Designing a nanobody against phosphoribosyl-ATP pyrophosphatase

The target is phosphoribosyl-ATP pyrophosphatase from Lactiplantibacillus plantarum, an enzyme of histidine biosynthesis. The site is mostly helical, with a short stretch of loop, and mixes charged side chains with several tyrosines.

Target sequence: MQNMEELYELIKQRKATPKKGSYTDYLFTKGLDKILKKVGEESTEVIVAAKNPGDDELTYETADLLYHVLVLLVERGVSFDQIKQELAKREGKMSDYKDRPEIKNL

The binder is a 116-residue nanobody that starts with no reliably predicted position on the target.

Starting sequence: QLQLVESGGGLVQAGGSMRLSCAASGTFFIRYLGWHRQAPGKQRELVAKIRFDFEEYDDSVKGRFTISRDNTKNTVYLQMNSLKVEDTAVYYCAARAGSLSGPYYWGQGTQVTVSS

Here is the predicted structure of the unmutated complex.
Amino acid sequence: MQNMEELYELIKQRKATPKKGSYTDYLFTKGLDKILKKVGEESTEVIVAAKNPGDDELTYETADLLYHVLVLLVERGVSFDQIKQELAKREGKMSDYKDRPEIKNL
Amino acid sequence: QLQLVESGGGLVQAGGSMRLSCAASGTFFIRYLGWHRQAPGKQRELVAKIRFDFEEYDDSVKGRFTISRDNTKNTVYLQMNSLKVEDTAVYYCAARAGSLSGPYYWGQGTQVTVSS
């Protein structure tokens, strides 16, 4: 898996063509409330991991959280392009004066 | 609490195949499932792991071993093909539930012996 957008597309494909027994299929079968619970749990694990020395635990928990956020976006029908557009708006406000309307892609 | 039961080990000729199974019991959500092995006189080493739907392999087994998971049965499998004498080891199933700072759960191990 090379980047977040590729991961989003893989998750979307897994929803459309379920693999029986997979974790992704389990989440979509259980639905929104289960996915939300997982996002909360993984957020807590990131917080705990950040207090520990070393990078490996924080890296794993952060990747776990991001994975579940992408599952949430797919479940709710929010495209990854919508996320990119929102971030691009913020980049312009942070990086450029308001009289320059250029928006860079992420 | 989490219990892990391995099965499927035994004696096999070099070049052969074998499939290991690890059944997990309990009500925990299992974040990590993996296979480790320990050859005589060596440290226990990771062979393959599956995190959610993502697989990772040690370089020594890439292309020969396949890890898979069935969440409906809470079971992980290790398909071992093109076995070599150096694959001889006790194979352990390992899992984590909850936090990464929480305990590793280990099975009792199953012997795999590859004869020339």
């Amino acid at each position: 898996m090379q980047n977040m957008e590729e991961l989003y597309e893989l998750i979307k494909q897994r929803k459309a063509t379920p693999k029986k027994g997979s974790y992704t299929d389990y989440l979509f079968t259980k639905g929104l409330d289960k996915i939300l619970k997982k996002v909360g749990e993984e957020s807590t694990e990131v917080i705990v991991a950040a207090k520990n020395p070393g990078d490996d635990e924080l890296t794993y928990e952060t990747a776990d959280l991001l994975y579940h956020v992408l599952v949430l976006l797919v479940e709710r029908g929010v495209s990854f392009d919508q996320i990119k557009q929102e971030l691009a708006k913020r980049e312009g406000k942070m990086s450029d004066y308001k009289d320059r309307p250029e928006i860079k892609n992420l | 609490q989490l219990q892990l039961v391995e099965s499927g080990g035994g004696l096999v000729q070099a070049g052969g195949s074998m499939r290991l199974s690890c059944a997990a019991s309990g009500t925990f959500f299992i974040r990590y499932l993996g296979w480790h092995r320990q050859a005589p006189g060596k440290q226990r080493e990771l062979v393959a792991k599956i995190r959610f739907d993502f697989e990772e392999y040690d370089d020594s087994v890439k292309g020969r071993f396949t890890i898979s998971r069935d969440n409906t049965k809470n079971t992980v499998y290790l398909q071992m093909n093109s076995l070599k004498v150096e694959d001889t080891a006790v194979y352990y199933c390992a899992a984590r539930a909850g936090s990464l700072s929480g305990p590793y759960y280990w099975g009792q191990g199953t012997q795999v012996t590859v004869s020339s």

Numbering runs sequentially along each chain and follows no antibody scheme. All structures and binding effects here are computed predictions, not experimental measurements.

1. F52V/S99H/S101K is predicted to be neutral relative to the starting design. The mutant does settle on the site: Val52 in CDR2 lies against the target's Tyr23 and Tyr67, while in CDR3, His99 hydrogen-bonds to target Glu57 and Lys101 forms a salt bridge with it. These plausible contacts bring no net gain, so the starting design remains the running best.

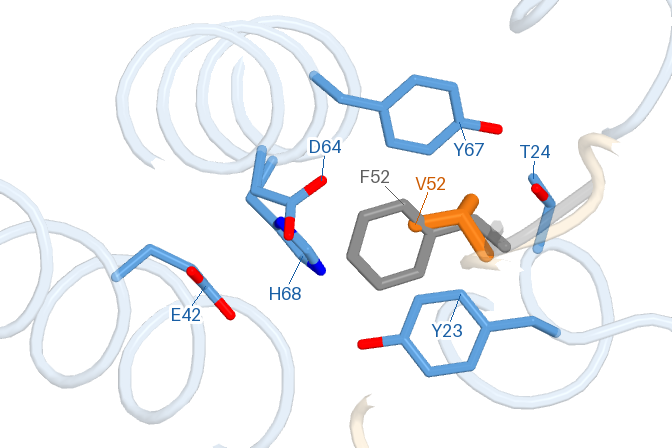
F52V beside target Tyr23, Asp64, Tyr67 and His68, with the old side chain in gray, the new one in orange and target residues in blue. Each close-up shows one of several predicted models, with close polar atoms joined by dashes; only those that persist from model to model count as bonds in the text.

2. R51K/F52Y/G98E scores slightly below the starting design. Neither can be placed on the target with confidence, so contacts cannot explain the difference.

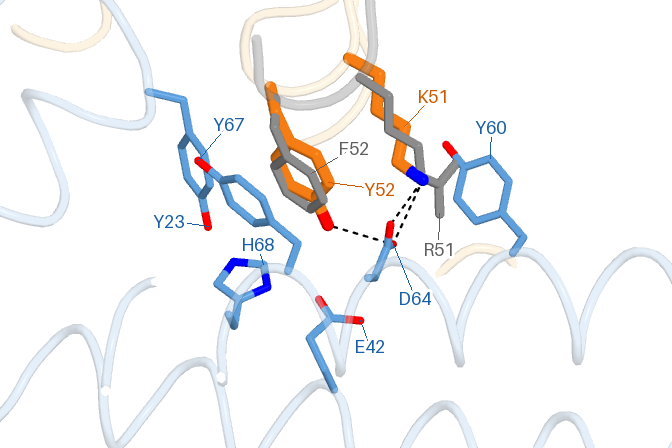
F52Y and R51K with target Tyr23, Tyr60, Asp64 and Tyr67.

3. L100H leaves computed binding about the same. With a more polar side chain at this CDR3 position, the nanobody's placement is still uncertain, and the substitution is not kept.

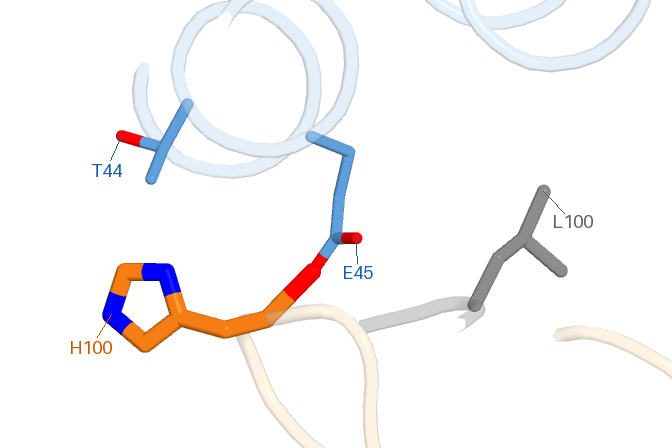
L100H near target Thr44 and Glu45, with the old binder overlaid on the new pose.

4. R51L/D53F/F54Y is predicted to diminish binding. It trades two charged CDR2 residues for hydrophobic ones and adds a hydroxyl to their neighbor, but there is no dependable structure to show which change matters.

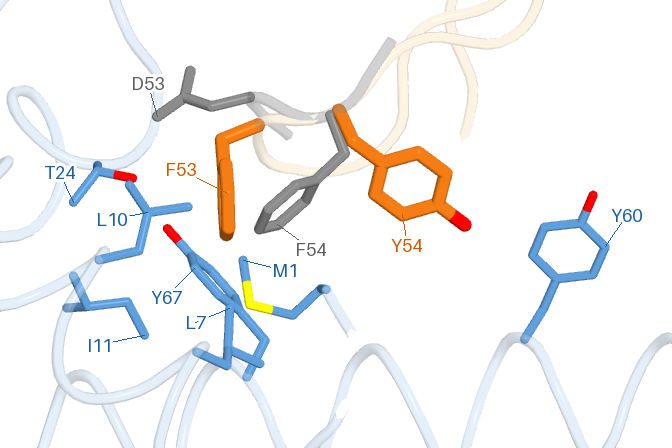
D53F and F54Y with target Leu7, Leu10, Thr24 and Tyr67.

5. R51I/F54I/L100I is predicted to be deleterious, again without a trustworthy pose. Like the previous mutant it loses the binder's Arg51, which hints that the arginine is useful, though neither tests it alone.

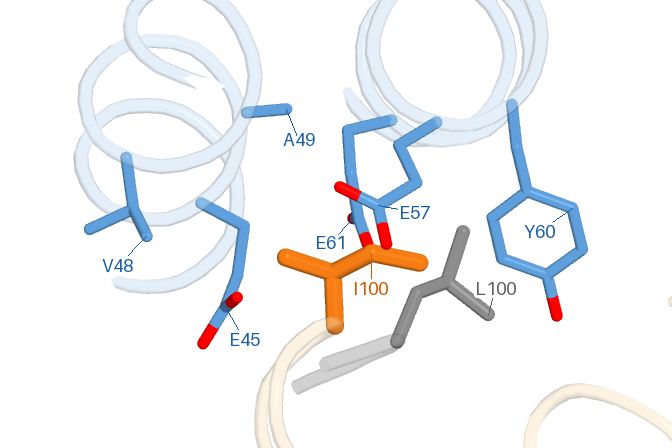
L100I with target Glu45, Val48, Glu57 and Tyr60.

6. F29D/S99A/Y104L is predicted to boost binding slightly and becomes the running best. The nanobody now has a defined pose, yet its Ala99 only grazes target Glu45, and neither Asp29 in CDR1 nor Leu104 in CDR3 makes a consistent contact. The contacts leave the gain unexplained, and all three substitutions carry forward together.

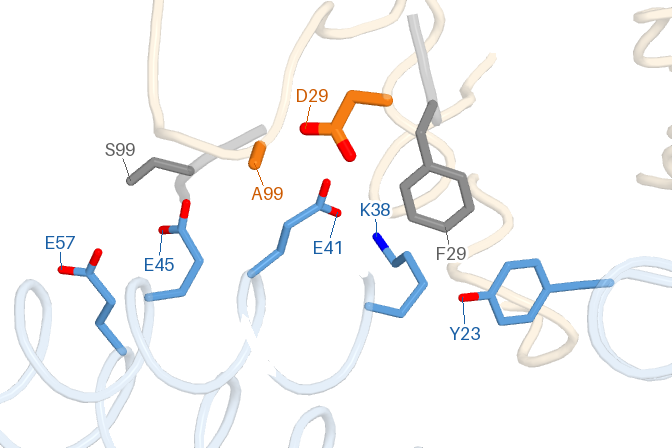
F29D and S99A with target Tyr23, Lys38, Glu41 and Glu45.

7. A99I is predicted to be tolerated, with no gain. The larger side chain reaches the target's Glu41 and Thr44, while the binder's framework residue Asn71 loses its hydrogen bonds to the target backbone at Gly21 and Ser22. Gains and losses may cancel, and Ala99 stays.

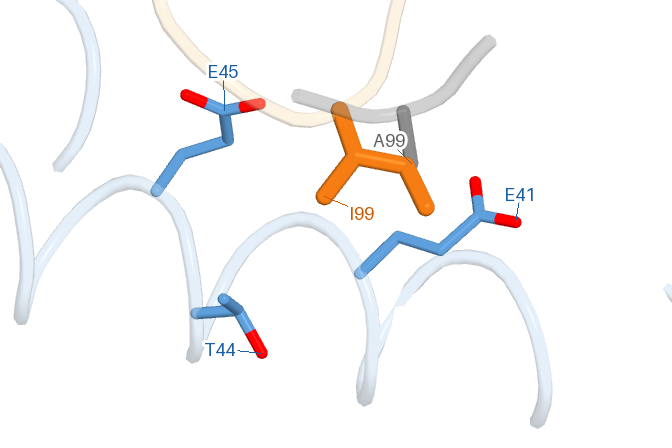
A99I with target Glu41, Thr44 and Glu45.

8. F52W scores level with the running best. Phenylalanine rests against the target's Tyr23, Asp64 and His68, whereas tryptophan lies on Tyr23 and Tyr67 and hydrogen-bonds to Asp64. The binder's Arg51 loses its salt bridge to that same aspartate, perhaps offsetting the new bond. Tryptophan is not adopted.

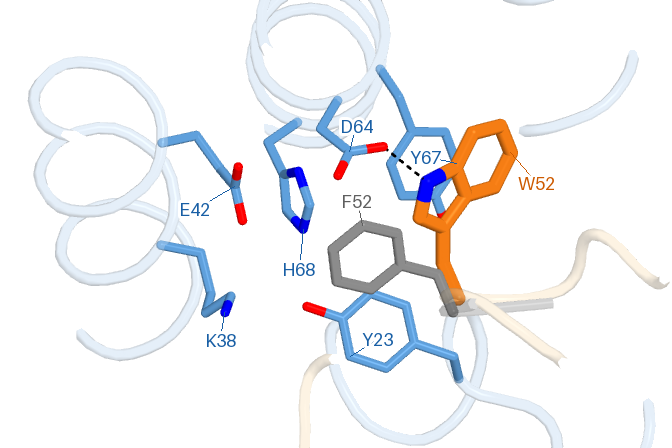
F52W with target Tyr23, Asp64, Tyr67 and His68.

9. R31K is predicted to be slightly beneficial and joins the running best. Arg31 in CDR1 pairs with target Glu42 but also sits close to the positive charge of target Lys38. Lysine avoids that neighbor and forms salt bridges with the target's Glu42, Glu45, Glu61 and Asp64. Its compact charged tip seems to fit this acidic cluster better than arginine's broad guanidinium group.

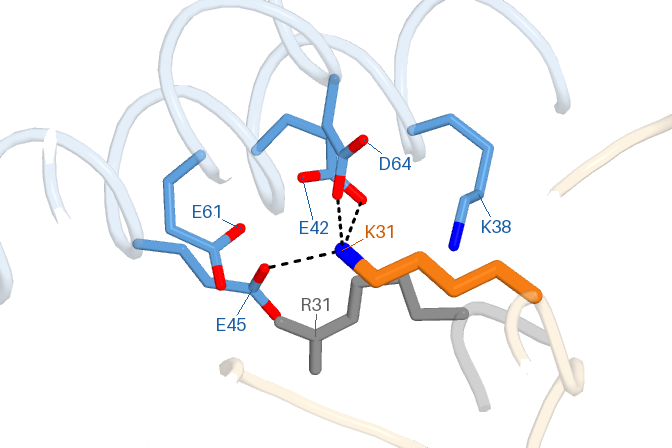
R31K with target Lys38, Glu42, Glu45, Glu61 and Asp64.

10. With F52L, computed binding goes up sharply, giving a new running best. Leucine touches the same target residues as the phenylalanine it replaces (Tyr23, Asp64, Tyr67 and His68), so its partners alone do not explain the jump. A smaller, more flexible hydrophobic side chain may sit more comfortably among them. Nearby, the binder's Arg51 gains a salt bridge to target Glu61, while its Lys31 loses the one to Glu45.

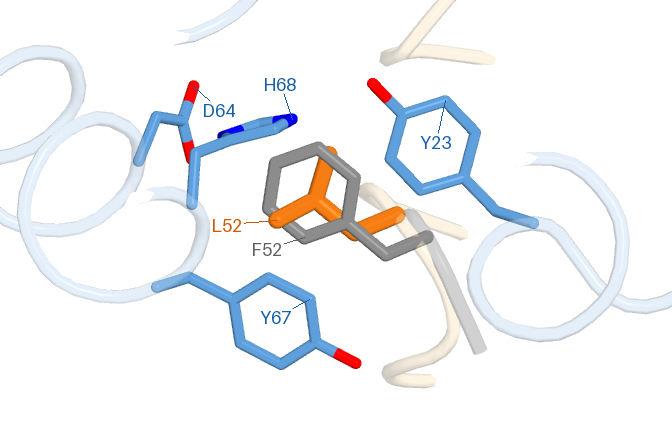
F52L with target Tyr23, Asp64, Tyr67 and His68.

11. D29Y/D53F/S101R is predicted to be severely damaging, and the pose becomes uncertain. In the running best, Asp29 bonds with the target's Tyr26 and Lys34, Asp53 hydrogen-bonds to target Thr24 and the backbone of Tyr23 and Thr24, and Ser101 hydrogen-bonds to target Glu57. Bulky replacements probably disrupt these short polar links, though no single substitution can be blamed.

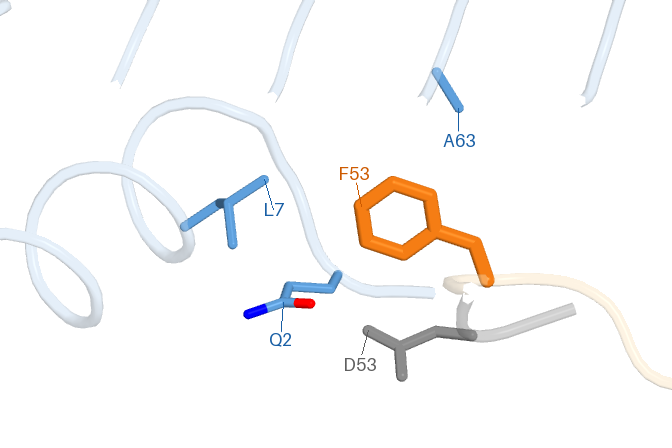
D53F with target Gln2, Leu7 and Ala63, with the old binder overlaid on the new pose.

12. D29S scores below the running best. Serine keeps the hydrogen bond to target Tyr26 but cannot form the salt bridge to Lys34, and the binder's Arg51 also loses its pairing with target Glu61. The negative charge at position 29 appears worth having, even with the target's Glu41 close by.

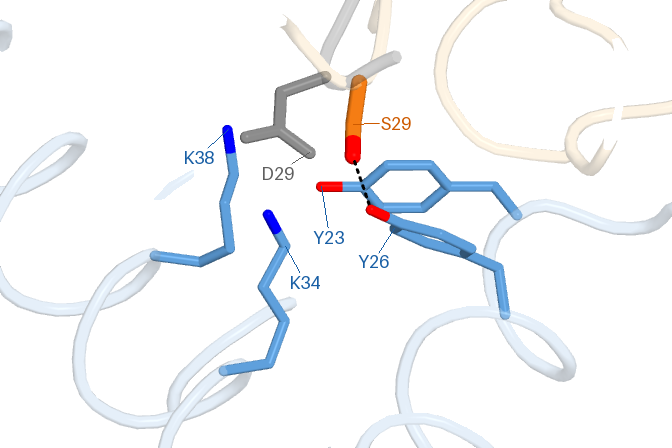
D29S with target Tyr23, Tyr26, Lys34 and Lys38.

13. S101K is predicted to be neutral. Serine hydrogen-bonds to target Glu57 and, through its backbone, to Glu45. Lysine instead lies along Glu57 and forms a salt bridge with target Asp56. This looks like an even exchange, and Ser101 stays.

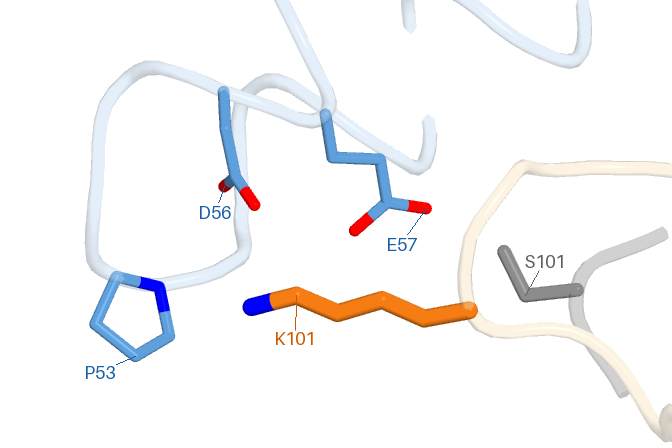
S101K near target Pro53, Asp56 and Glu57, with the old binder overlaid on the new pose.

14. G98Y/A99R/L100Y makes little difference to computed binding. Tyr98 only brushes the target, Arg99 pairs with target Glu45, and Tyr100 spreads over the target's Asp56, Glu57 and Tyr60. The binder's Arg51, meanwhile, loses its salt bridge to Glu61. The extra CDR3 bulk brings no net benefit and is left behind.

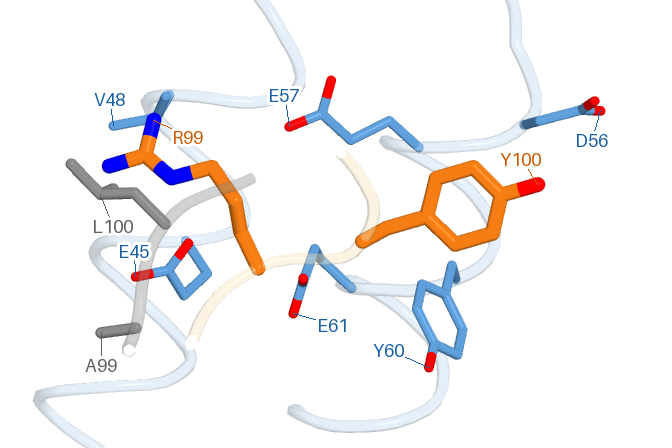
L100Y and A99R near target Glu45, Val48, Glu57 and Tyr60, with the old binder overlaid on the new pose.

15. A99N scores about the same as the running best. Asparagine keeps alanine's contact with target Glu41 and adds hydrogen bonds to it and to Lys38. Such bonds may only replace those the polar groups would make with water. Alanine is retained.

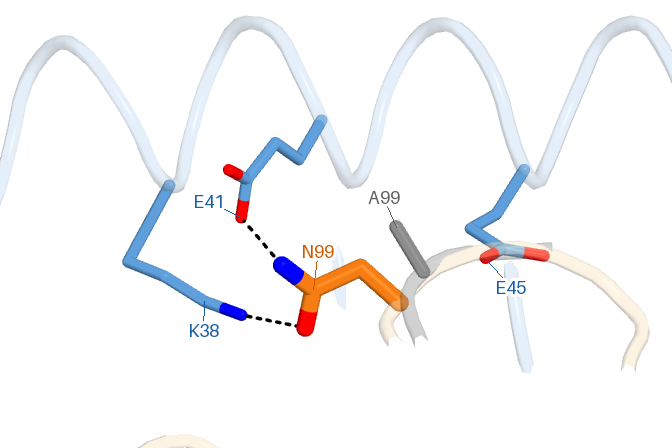
A99N with target Lys38, Glu41 and Glu45.

16. With L52W, computed binding goes down steeply. Tryptophan hydrogen-bonds to target Asp64 but gives up leucine's packing against Asp64 and His68, and the binder's Phe54 loses contact with target Tyr67. The large ring probably fits poorly. This agrees with mutant 8, where tryptophan only matches phenylalanine, a residue that leucine far outscores.

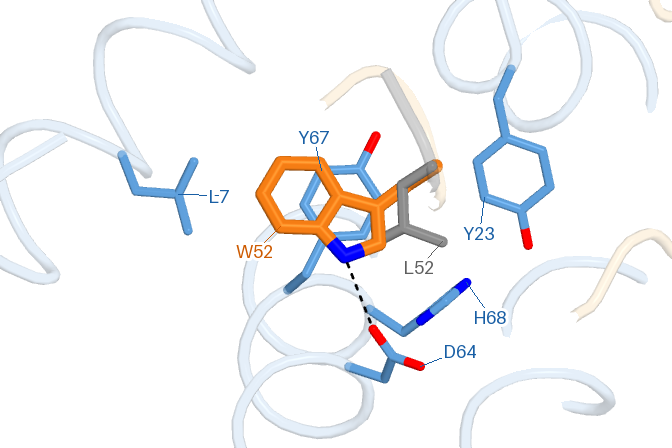
L52W with target Leu7, Tyr23, Asp64, Tyr67 and His68.

17. D29F/L52F/L100R is predicted to diminish binding greatly. Phe29 lies against the target's Tyr23 and Tyr26 but forfeits aspartate's hydrogen bond and salt bridge. Phe52 lacks leucine's contact with target Tyr67, and Arg100 reaches the target's Glu57, Tyr60 and Glu61 without forming a salt bridge. Mutants 10 and 12 make positions 52 and 29 likely contributors, though this combination cannot separate them.

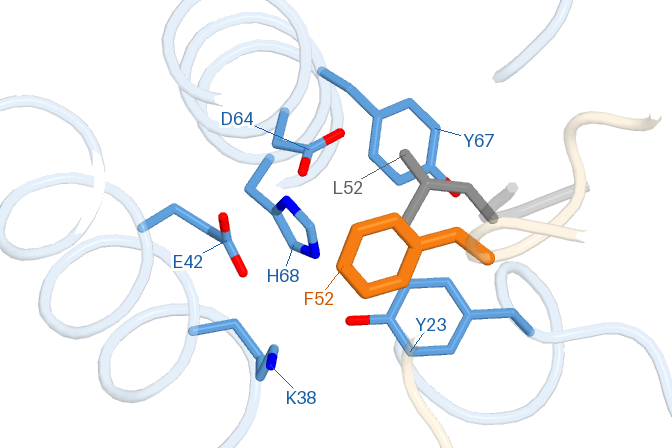
L52F with target Tyr23, Asp64, Tyr67 and His68.

The best design overall is mutant 10, which carries F29D/R31K/F52L/S99A/Y104L. It scores far above the starting design, and its interface is predicted with moderate confidence.

Final sequence: QLQLVESGGGLVQAGGSMRLSCAASGTFDIKYLGWHRQAPGKQRELVAKIRLDFEEYDDSVKGRFTISRDNTKNTVYLQMNSLKVEDTAVYYCAARAGALSGPLYWGQGTQVTVSS

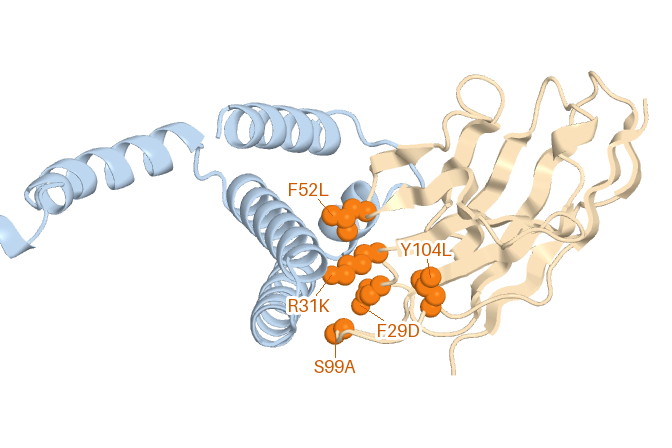
The final complex, with the target in pale blue, the binder in pale orange and side chains that differ from the start as orange spheres.

Against this target, the predictions most clearly favor a medium-sized aliphatic side chain at binder position 52: leucine, set among the target's Tyr23, Asp64, Tyr67 and His68. They also favor matched charges in CDR1, with an aspartate at 29 facing target Lys34 and a lysine at 31, slightly preferred to arginine, facing target Glu42, Glu61 and Asp64.

The neighboring CDR2 residues carry much of the remaining modelled interface. Arg51 pairs with the target's Glu61 and Asp64, Asp53 holds the target backbone at Tyr23 and Thr24, and Phe54 covers target Leu7 and Tyr67. None is tested alone, but every mutant that alters them scores lower. CDR3 is more permissive: it meets target Glu45 through backbone hydrogen bonds from positions 100 and 101, and larger side chains at 98 to 101 are often tolerated without improving predicted binding.

The predictions argue against aromatic rings at position 52, against removing the negative charge at 29 and, less directly, against hydrophobic replacements for Arg51 and Asp53. They favor fit and well-placed charge over simply adding contacts.